Designing an antibody Fv against Cx9C motif-containing protein 4

The surface the binder covers is mostly helical, with adjoining loops, and mixes aromatic and aliphatic side chains with polar and charged ones. It belongs to mitochondrial Cx9C motif-containing protein 4 from the yeast family Saccharomycetaceae.

Target sequence: MAQQTPSCKPQACAIQNCLFSNNYNESRCDQAINDLYRCCEKFYKETNSKGVTPCCPKPDLLRTKMTQRGLQEE

Starting Fv sequence: VH: QVQLVQSGAEVKKPGASVKVSCKGSGYTSTDYRIHWVRQAPGQRLEWIGEIGFKKRDTRYNQKFKGRVTLTVDISASTAYMELSSLRSEDTAVYYCARQGVSDPKDVIWGQGTLVTVSS VL: DVVMTQSPLSLPVTPGEPASISCRSSQSFEDGYYYNFLNWYLQKPGQSPQLLIYGVDDRASGVPDRFSGSGSGTDFTLKISRVEAEDVGVYYCMQGMTPPNTFGQGTKVEIK

The predicted pose of the binder on its target:
């Protein structure tokens, strides 16, 4: 049985790479974090909020986080 | 070939200091971090800290706070770990490991350095 | 510090058979993008550790595809689909989510 890459894993990995580059200072990794949240938003739209990936917050938390960061849909 | 070569085994008395070196060869990039990990006899691996090779920024395990100093000499492609105020429980094999910043799966370990602290 | 607990601690296997190693963390990784900091290492007899799996399930370069990782939250698993003689050694999980990085106790895999 082939193991599939979880949705949004590349975006989650990009955050870790950025954190390594910036001594784990999250404030320097805002673009990578925003990219993950946008990927997660697309994932939930495509799966009607029924999909699950370990790389994404649950839908309610995702909405809260995106609102806190001022991210727009699209 | 890419490798890390560590300095030789050390025997120390309690209260002394030890400085272990970790020399890289077979590569020219500085885009990596050096981790230091130790393993006491029969025990699990224990992370000591890390240092960015180019920026020299450090992160330390607070267990070793005040006793460990990580440094680099970029021109010699060498990282150093100095541990002071040695105790018998510091007896362990000390490893360095190089991890790529842009490719965190690119990890290479040194051969280890046995430090023995005898009372 | 986050405590990583491995099971079993000793795992004798027959070559060609599967093996499975469990790793449980004292702190959940459910609420974030940080689950990728769960790694697996192999320390073969007399050798330095080597990275096997990065970020739960991403095999390091040169690691055969008989090794696979999975898990989420607090429970993670390393599987070897068919154990070979060269796979003997001590396997460690490690979390890098919360400093300091911490390792499990190790699982010694040996041939019967």
């Amino acid at each position: 049985m082939a193991q599939q890459t979880p949705s949004c894993k590349p975006q989650a990995c990009a955050i870790q790479n950025c954190l390594f580059s910036n001594n784990y200072n999250e404030s320097r990794c805002d673009q990578a974090i925003n990219d993950l949240y946008r990927c997660c938003e697309k994932f939930y739209k495509e799966t009607n909020s029924k999909g699950v990936t370990p790389c994404c917050p649950k839908p309610d938390l995702l909405r809260t986080k995106m609102t806190q960061r001022g991210l727009q849909e699209e | 070939q890419v490798q890390l070569v560590q300095s030789g085994a050390e025997v120390k008395k309690p209260g002394a200091s030890v400085k272990v070196s970790c020399k890289g060869s077979g590569y020219t990039s500085t885009d990596y971090r050096i981790h230091w990990v130790r393993q006491a006899p029969g025990q699990r691996l224990e992370w000591i800290g890390e240092i960015g090779f180019k920026k020299r920024d450090t992160r330390y395990n607070q267990k070793f706070k005040g006793r460990v100093t990580l440094t680099v000499d970029i021109s010699a492609s060498t990282a150093y770990m100095e541990l002071s105020s040695l105790r018998s429980e510091d007896t362990a094999v000390y490893y360095c490991a190089r991890q790529g910043v842009s490719d965190p799966k690119d990890v290479i370990w040194g051969q280890g350095t046995l430090v023995t602290v005898s009372s | 510090d986050v405590v990583m607990t491995q099971s079993p601690l000793s795992l004798p296997v027959t070559p060609g058979e599967p093996a499975s190693i469990s790793c449980r963390s004292s702190q959940s990784f459910e609420d974030g993008y940080y689950y990728n900091f769960l790694n697996w290492y192999l320390q073969k007899p007399g050798q330095s550790p080597q990275l096997l799996i990065y970020g739960v399930d991403d095999r390091a370069s040169g690691v055969p595809d008989r090794f696979s990782g999975s898990g989420s939250g607090t429970d993670f698993t390393l599987k070897i689909s068919r154990v070979e003689a060269e796979d003997v050694g001590v396997y460690y999980c490690m979390q890098g989510m919360t400093p300091p990085n911490t390792f499990g106790q190790g699982t010694k895999v040996e041939i019967k």

All structures and outcomes here are inferred from computer predictions, not measured. Residues are numbered sequentially along each chain, not by an antibody scheme. Each mutant is made from the running best and compared with it, and its edits carry forward only if it takes that place.

1. What happens with histidine in place of light-chain Tyr33 and glutamate in place of light-chain Tyr34? The starting design has no reliable placement on the target, so neither tyrosine has known contacts. The pair is predicted to diminish binding. The mutant cannot be placed either, leaving no contacts to explain why.

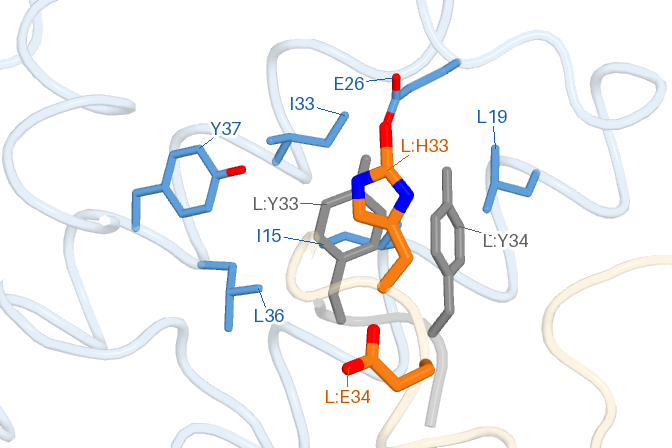
Histidine in place of light-chain Tyr33 and glutamate in place of Tyr34, with old side chains gray, new ones orange, and target residues including Leu19, Glu26 and Tyr37 blue. The close-ups each come from a single predicted structure, whose polar contacts are dashed; only those that persist from model to model count as bonds in the text.

2. What does glutamate in place of light-chain Tyr35 do, where the old contacts are equally uncertain? Predicted binding is about unchanged. No dependable pose emerges, and the starting design remains the running best.

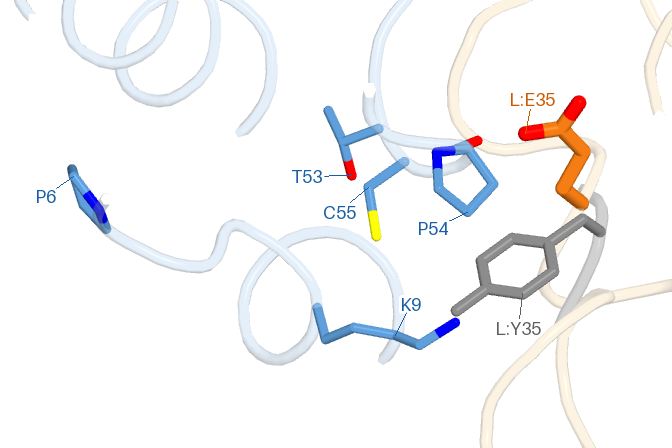
Glutamate in place of light-chain Tyr35, with target Lys9, Pro54 and Cys55.

3. How about threonine in place of that same light-chain Tyr35, with glutamate in place of heavy-chain Asp57? The modelled interaction gets stronger, and this mutant becomes the running best. A credible pose appears: heavy-chain Glu57 rests against target Phe20, while light-chain Thr35 meets target Pro54 and hydrogen-bonds to its backbone. Glutamate's longer reach or threonine's compact hydroxyl group could be responsible.

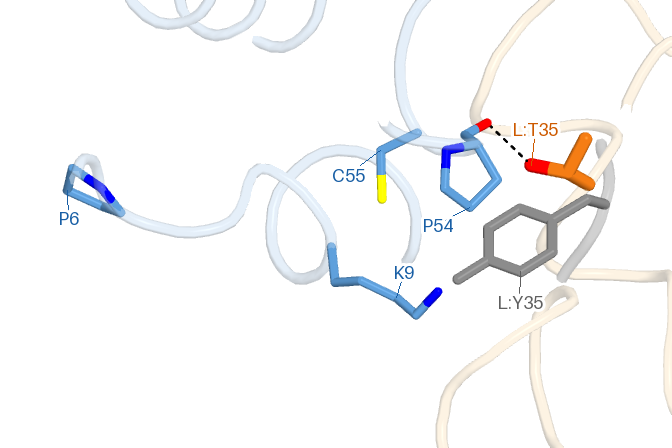
Threonine in place of light-chain Tyr35, with target Pro6, Lys9, Pro54 and Cys55.

4. What follows from serine in place of heavy-chain Arg33 and leucine in place of light-chain Asp57? The arginine hydrogen-bonds to target Asn17 and lies against Phe20; the aspartate forms a salt bridge with target Lys9 and touches Pro54. The modelled interaction gets much weaker. The pose is no longer trustworthy, plausibly because serine lacks arginine's reach and leucine cannot pair with a charge.

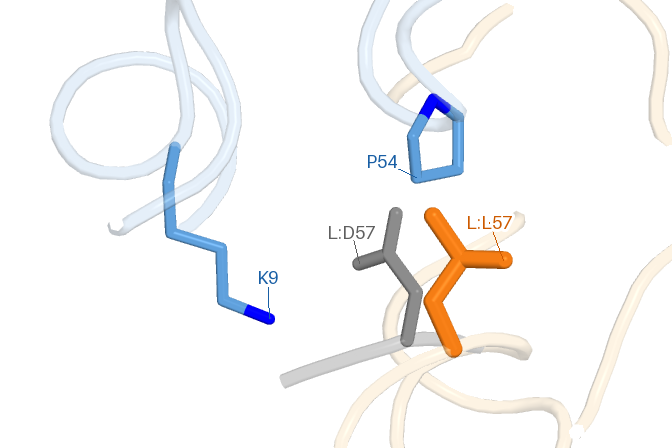
Leucine in place of light-chain Asp57, with target Lys9 and Pro54.

5. What if the light chain takes glutamate in place of Asp31, tyrosine in place of Thr35 and valine in place of Thr98? Asp31 touches and hydrogen-bonds to target Tyr37, Thr35 bonds to the backbone of target Pro54, and Thr98 has no steady partner. These edits are predicted to diminish binding. Both hydrogen bonds vanish, which may outweigh the new tyrosine's packing against target Ala12 and Cys55. Neither the glutamate nor the valine makes lasting contact.

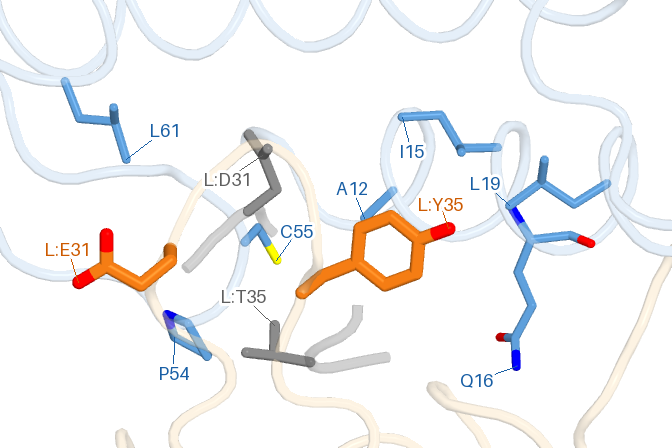
Tyrosine in place of light-chain Thr35 and glutamate in place of Asp31, with target Ala12, Pro54, Cys55 and Leu61.

6. How does the light chain fare with threonine in place of Tyr33 and alanine in place of Gly96? The tyrosine nestles among target Ala12, Ile15, Leu19, Ile33 and Leu36 and hydrogen-bonds to Glu26, while the glycine grazes target Tyr24. The modelled interaction gets weaker, and the pose becomes uncertain. Threonine is probably too small for that hydrophobic patch, though the alanine may contribute.

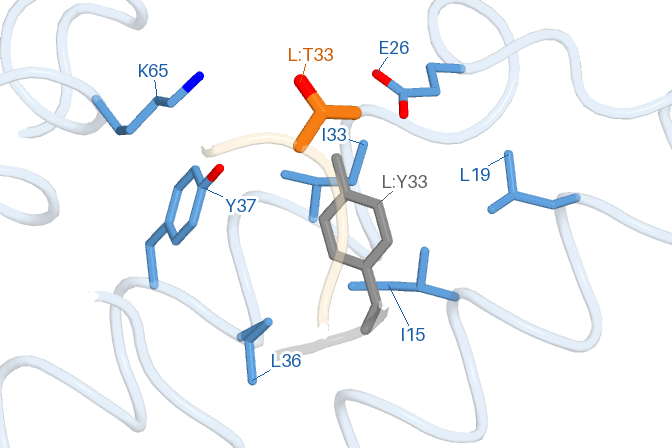
Threonine in place of light-chain Tyr33, laid onto the earlier design's pose, with target Ile15, Leu19, Glu26 and Ile33.

7. Does lysine in place of heavy-chain Arg59, which leans on target Tyr24, make a difference? This lone edit is predicted to boost binding and joins the running best. Lysine keeps the packing and adds a hydrogen bond to target Asn23, although two light-chain packing contacts lapse. Since the charge is the same, the gain likely reflects how the smaller amine tip fits this loop.

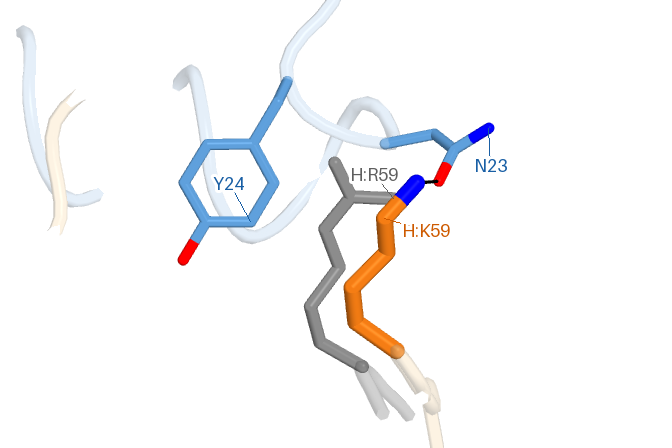
Lysine in place of heavy-chain Arg59, with target Asn23 and Tyr24.

8. What comes of glutamate in place of Asp31, glycine in place of Tyr34 and alanine in place of Pro99, all in the light chain? Asp31 bonds to target Tyr37 and now pairs with Lys65, Tyr34 hydrogen-bonds to target Glu26, and Pro99 sits against target Tyr24. Predicted binding diminishes sharply. All those contacts go, the pose shifts, and heavy-chain Lys59 loses its bond to target Asn23. Glycine may loosen the loop, but the cause cannot be pinned on one edit.

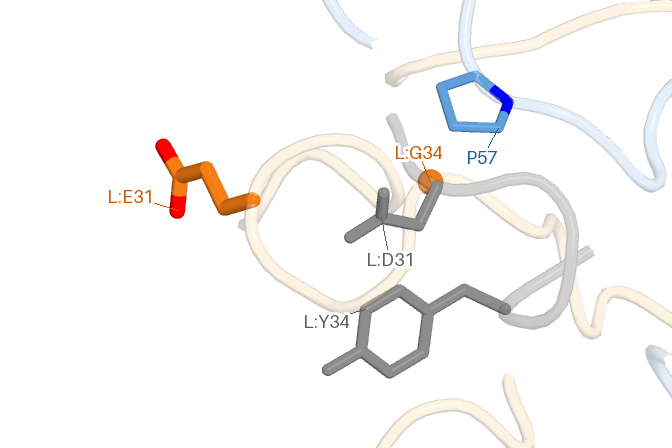
Glutamate in place of light-chain Asp31 and glycine in place of Tyr34, with target Pro57 and the old binder laid onto the new pose.

9. What about leucine in place of both heavy-chain Glu50 and Ile51, with methionine in place of light-chain Asp31? Glu50 touches target Phe20 and hydrogen-bonds to Tyr24, Ile51 only brushes target Phe20, and Asp31 engages target Tyr37 and Lys65. The modelled interaction holds about level, so the running best stays. Leu50 still meets target Phe20, but the polar bonds of both acids disappear. Either they add little, or the nonpolar replacements compensate.

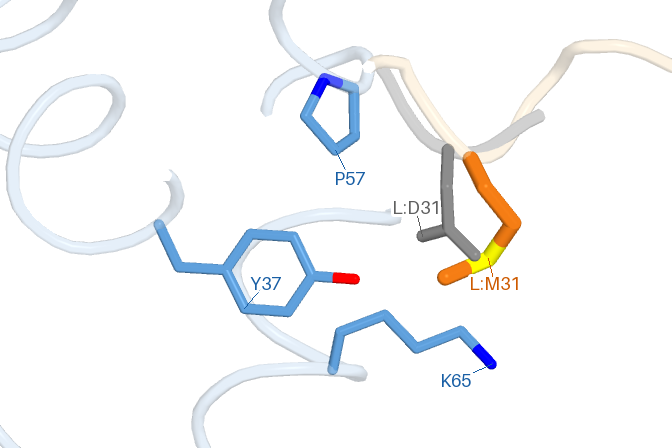
Methionine in place of light-chain Asp31, with target Tyr37, Pro57 and Lys65.

10. What is the effect of arginine in place of light-chain Tyr34, which hydrogen-bonds to target Glu26? The edit is predicted to diminish binding greatly. Arginine does form a salt bridge with Glu26, but light-chain Asp31 and Tyr54 lose their hydrogen bonds to target Tyr37 and Gln16, respectively. An attractive local charge pair apparently comes at a cost to the wider fit.

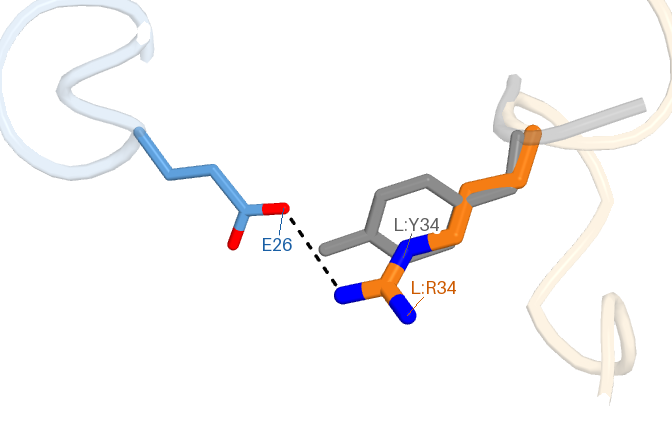
Arginine in place of light-chain Tyr34, with target Glu26.

11. What happens with valine in place of heavy-chain Glu50, glutamate in place of light-chain Tyr54 and serine in place of light-chain Gly96? Glu50 contacts target Phe20 and Tyr24, the framework residue Tyr54 bonds to target Gln16, and Gly96 skims target Tyr24. The modelled interaction gets stronger, and all three edits enter the running best. Val50 packs against target Phe20, Glu54 forms a salt bridge with target Lys9, and the Ser96 backbone bonds to target Gln16. The pose shifts: light-chain Glu30 and Ser72 engage target Lys58, while light-chain Asp31 releases target Tyr37 and Lys65. Better charge matching and a nonpolar neighbour for Phe20 may both help.

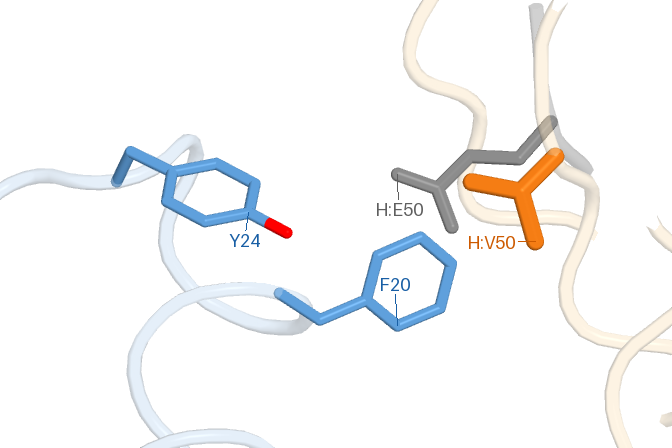
Valine in place of heavy-chain Glu50, with target Phe20 and Tyr24.

12. How does leucine do in place of both heavy-chain Lys59 and light-chain Glu30? The lysine bonds to target Asn23 and touches Tyr24; the glutamate pairs with target Lys58 and touches Leu61. The result is a far weaker modelled interaction. The leucines keep the packing but lose both polar links, and light-chain Ser72 also lets go of target Lys58. Packing alone seems insufficient at one or both sites.

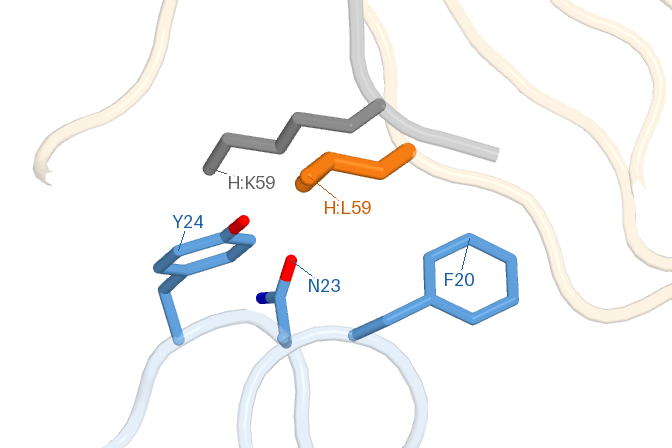
Leucine in place of heavy-chain Lys59, with target Phe20, Asn23 and Tyr24.

13. What results from glutamate in place of heavy-chain Val50, with arginine in place of both heavy-chain Lys59 and light-chain Tyr34? Val50 meets target Phe20, Lys59 holds target Asn23 and Tyr24, and Tyr34 now just grazes target Leu36. The combination is predicted to diminish binding steeply. The bond to Asn23 is lost, and Arg34 scarcely reaches target Leu19. Arginine was also the poorer choice at each of these positions in single-edit comparisons, so both probably contribute.

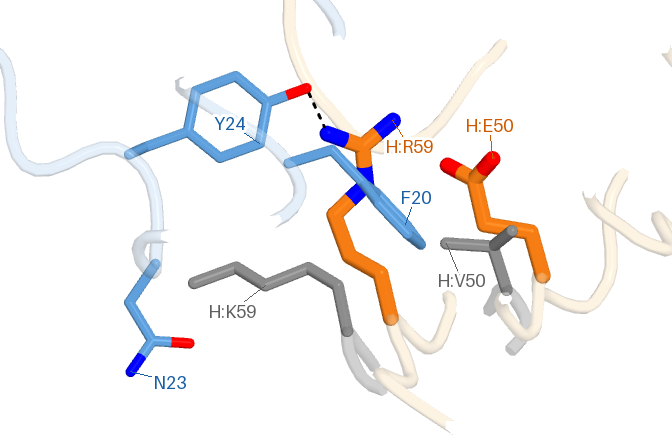
Arginine in place of heavy-chain Lys59 and glutamate in place of Val50, with target Phe20, Asn23 and Tyr24.

14. What if the light chain has tyrosine in place of both Thr35 and Asn36, and leucine in place of Asp57? Thr35 now lacks a steady partner, while Asn36 and Asp57 touch target Pro54, the asparagine also bonding to its backbone. The modelled interaction weakens. The new side chains pack against target Cys55, Pro54 and Pro6, but the backbone bond and the links to target Lys58 are gone. Extra bulk seems a poor trade for those polar contacts.

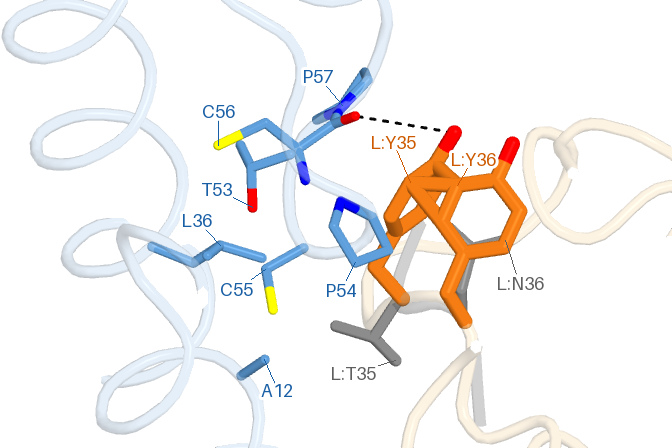
Tyrosine in place of light-chain Thr35 and Asn36, with target Ala12, Pro54 and Cys55.

15. What do tryptophan in place of heavy-chain Lys59 and asparagine in place of light-chain Phe37 bring? The lysine contacts target Asn23 and Tyr24, and the phenylalanine lies against target Gln16. Together the edits are predicted to diminish binding. Tryptophan spreads over target Phe20, Asn23 and Tyr24 without the hydrogen bond, and the asparagine still touches Gln16. The missing bond is a likely cause, though losing the phenyl ring may matter too.

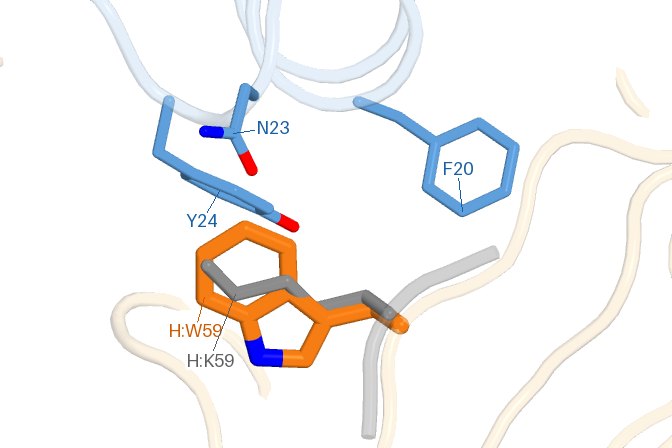
Tryptophan in place of heavy-chain Lys59, with target Phe20, Asn23 and Tyr24.

16. How about glutamate in place of heavy-chain Val50, glutamine in place of heavy-chain Glu57 and tyrosine in place of light-chain Glu54? The two heavy-chain residues rest against target Phe20, and Glu54 pairs with target Lys9. Here the modelled interaction gets much weaker. Hydrogen bonds to target Tyr24 and Gln16 return and light-chain Asp57 picks up Lys9, but light-chain Glu30 loses its salt bridge to target Lys58. That loss may count, yet the contacts do not readily explain so large a drop.

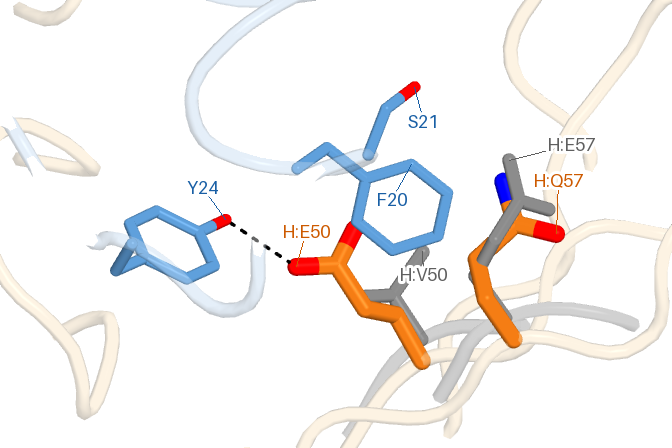
Glutamate in place of heavy-chain Val50 and glutamine in place of Glu57, with target Phe20, Ser21 and Tyr24.

17. What follows from phenylalanine in place of Glu30, methionine in place of Asn36 and valine in place of Pro99 in the light chain? Glu30 pairs with target Lys58, Asn36 bonds to the backbone of target Pro54, and Pro99 touches target Tyr24. This mutant is predicted to diminish binding. Valine keeps its packing, but the phenylalanine and methionine hardly reach the target. Neither can replace the lost polar bonds, which probably accounts for the decline.

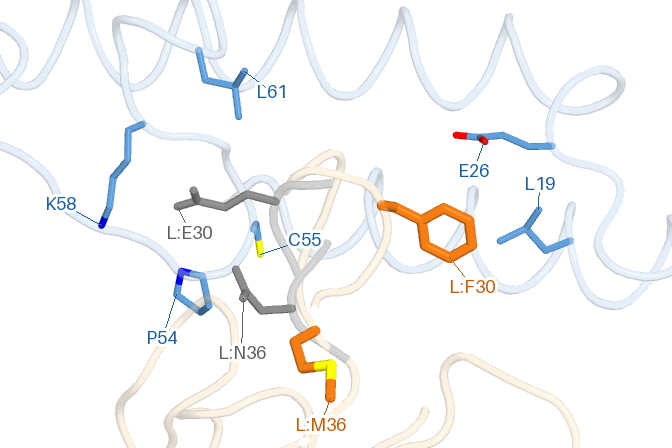
Methionine in place of light-chain Asn36 and phenylalanine in place of Glu30, with target Glu26, Pro54 and Lys58.

The overall best is mutant 11, which differs from the start by heavy-chain Val50, Glu57 and Lys59 and light-chain Thr35, Glu54 and Ser96. Its modelled interaction is far stronger than the starting design's, and its interface is predicted with moderate confidence.

Final Fv sequence: VH: QVQLVQSGAEVKKPGASVKVSCKGSGYTSTDYRIHWVRQAPGQRLEWIGVIGFKKRETKYNQKFKGRVTLTVDISASTAYMELSSLRSEDTAVYYCARQGVSDPKDVIWGQGTLVTVSS VL: DVVMTQSPLSLPVTPGEPASISCRSSQSFEDGYYTNFLNWYLQKPGQSPQLLIEGVDDRASGVPDRFSGSGSGTDFTLKISRVEAEDVGVYYCMQSMTPPNTFGQGTKVEIK

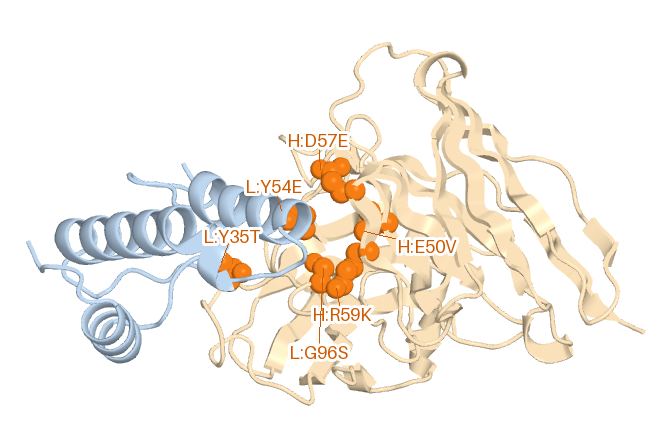
The whole final complex, with the target pale blue, the binder pale orange and side chains that differ from the start as orange spheres.

What does this target want from a binder? Around target Phe20, Asn23 and Tyr24, the predictions favor heavy-chain Lys59 as a hydrogen-bond donor, the only gain traced to a single edit. They also favor surrounding Phe20 with heavy-chain Val50, Glu57 and Arg33, the last also bonding to target Asn17.

On the light chain, where the evidence comes mostly from combined edits, they favor aromatic Tyr33 against target Ile15, Leu19 and Ile33, and compact, polar Asn36 at the backbone of target Pro54. Acids suit the target's lysines, with light-chain Glu30 facing Lys58 and light-chain Glu54 and Asp58 facing Lys9.

The predictions disfavor arginine at light-chain position 34 and, less directly, shrinking heavy-chain Arg33 or light-chain Tyr33 and adding bulk at light-chain positions 35 and 36. They also argue against trading the polar bonds to target Asn23, Pro54 and Lys58 for hydrophobic packing alone.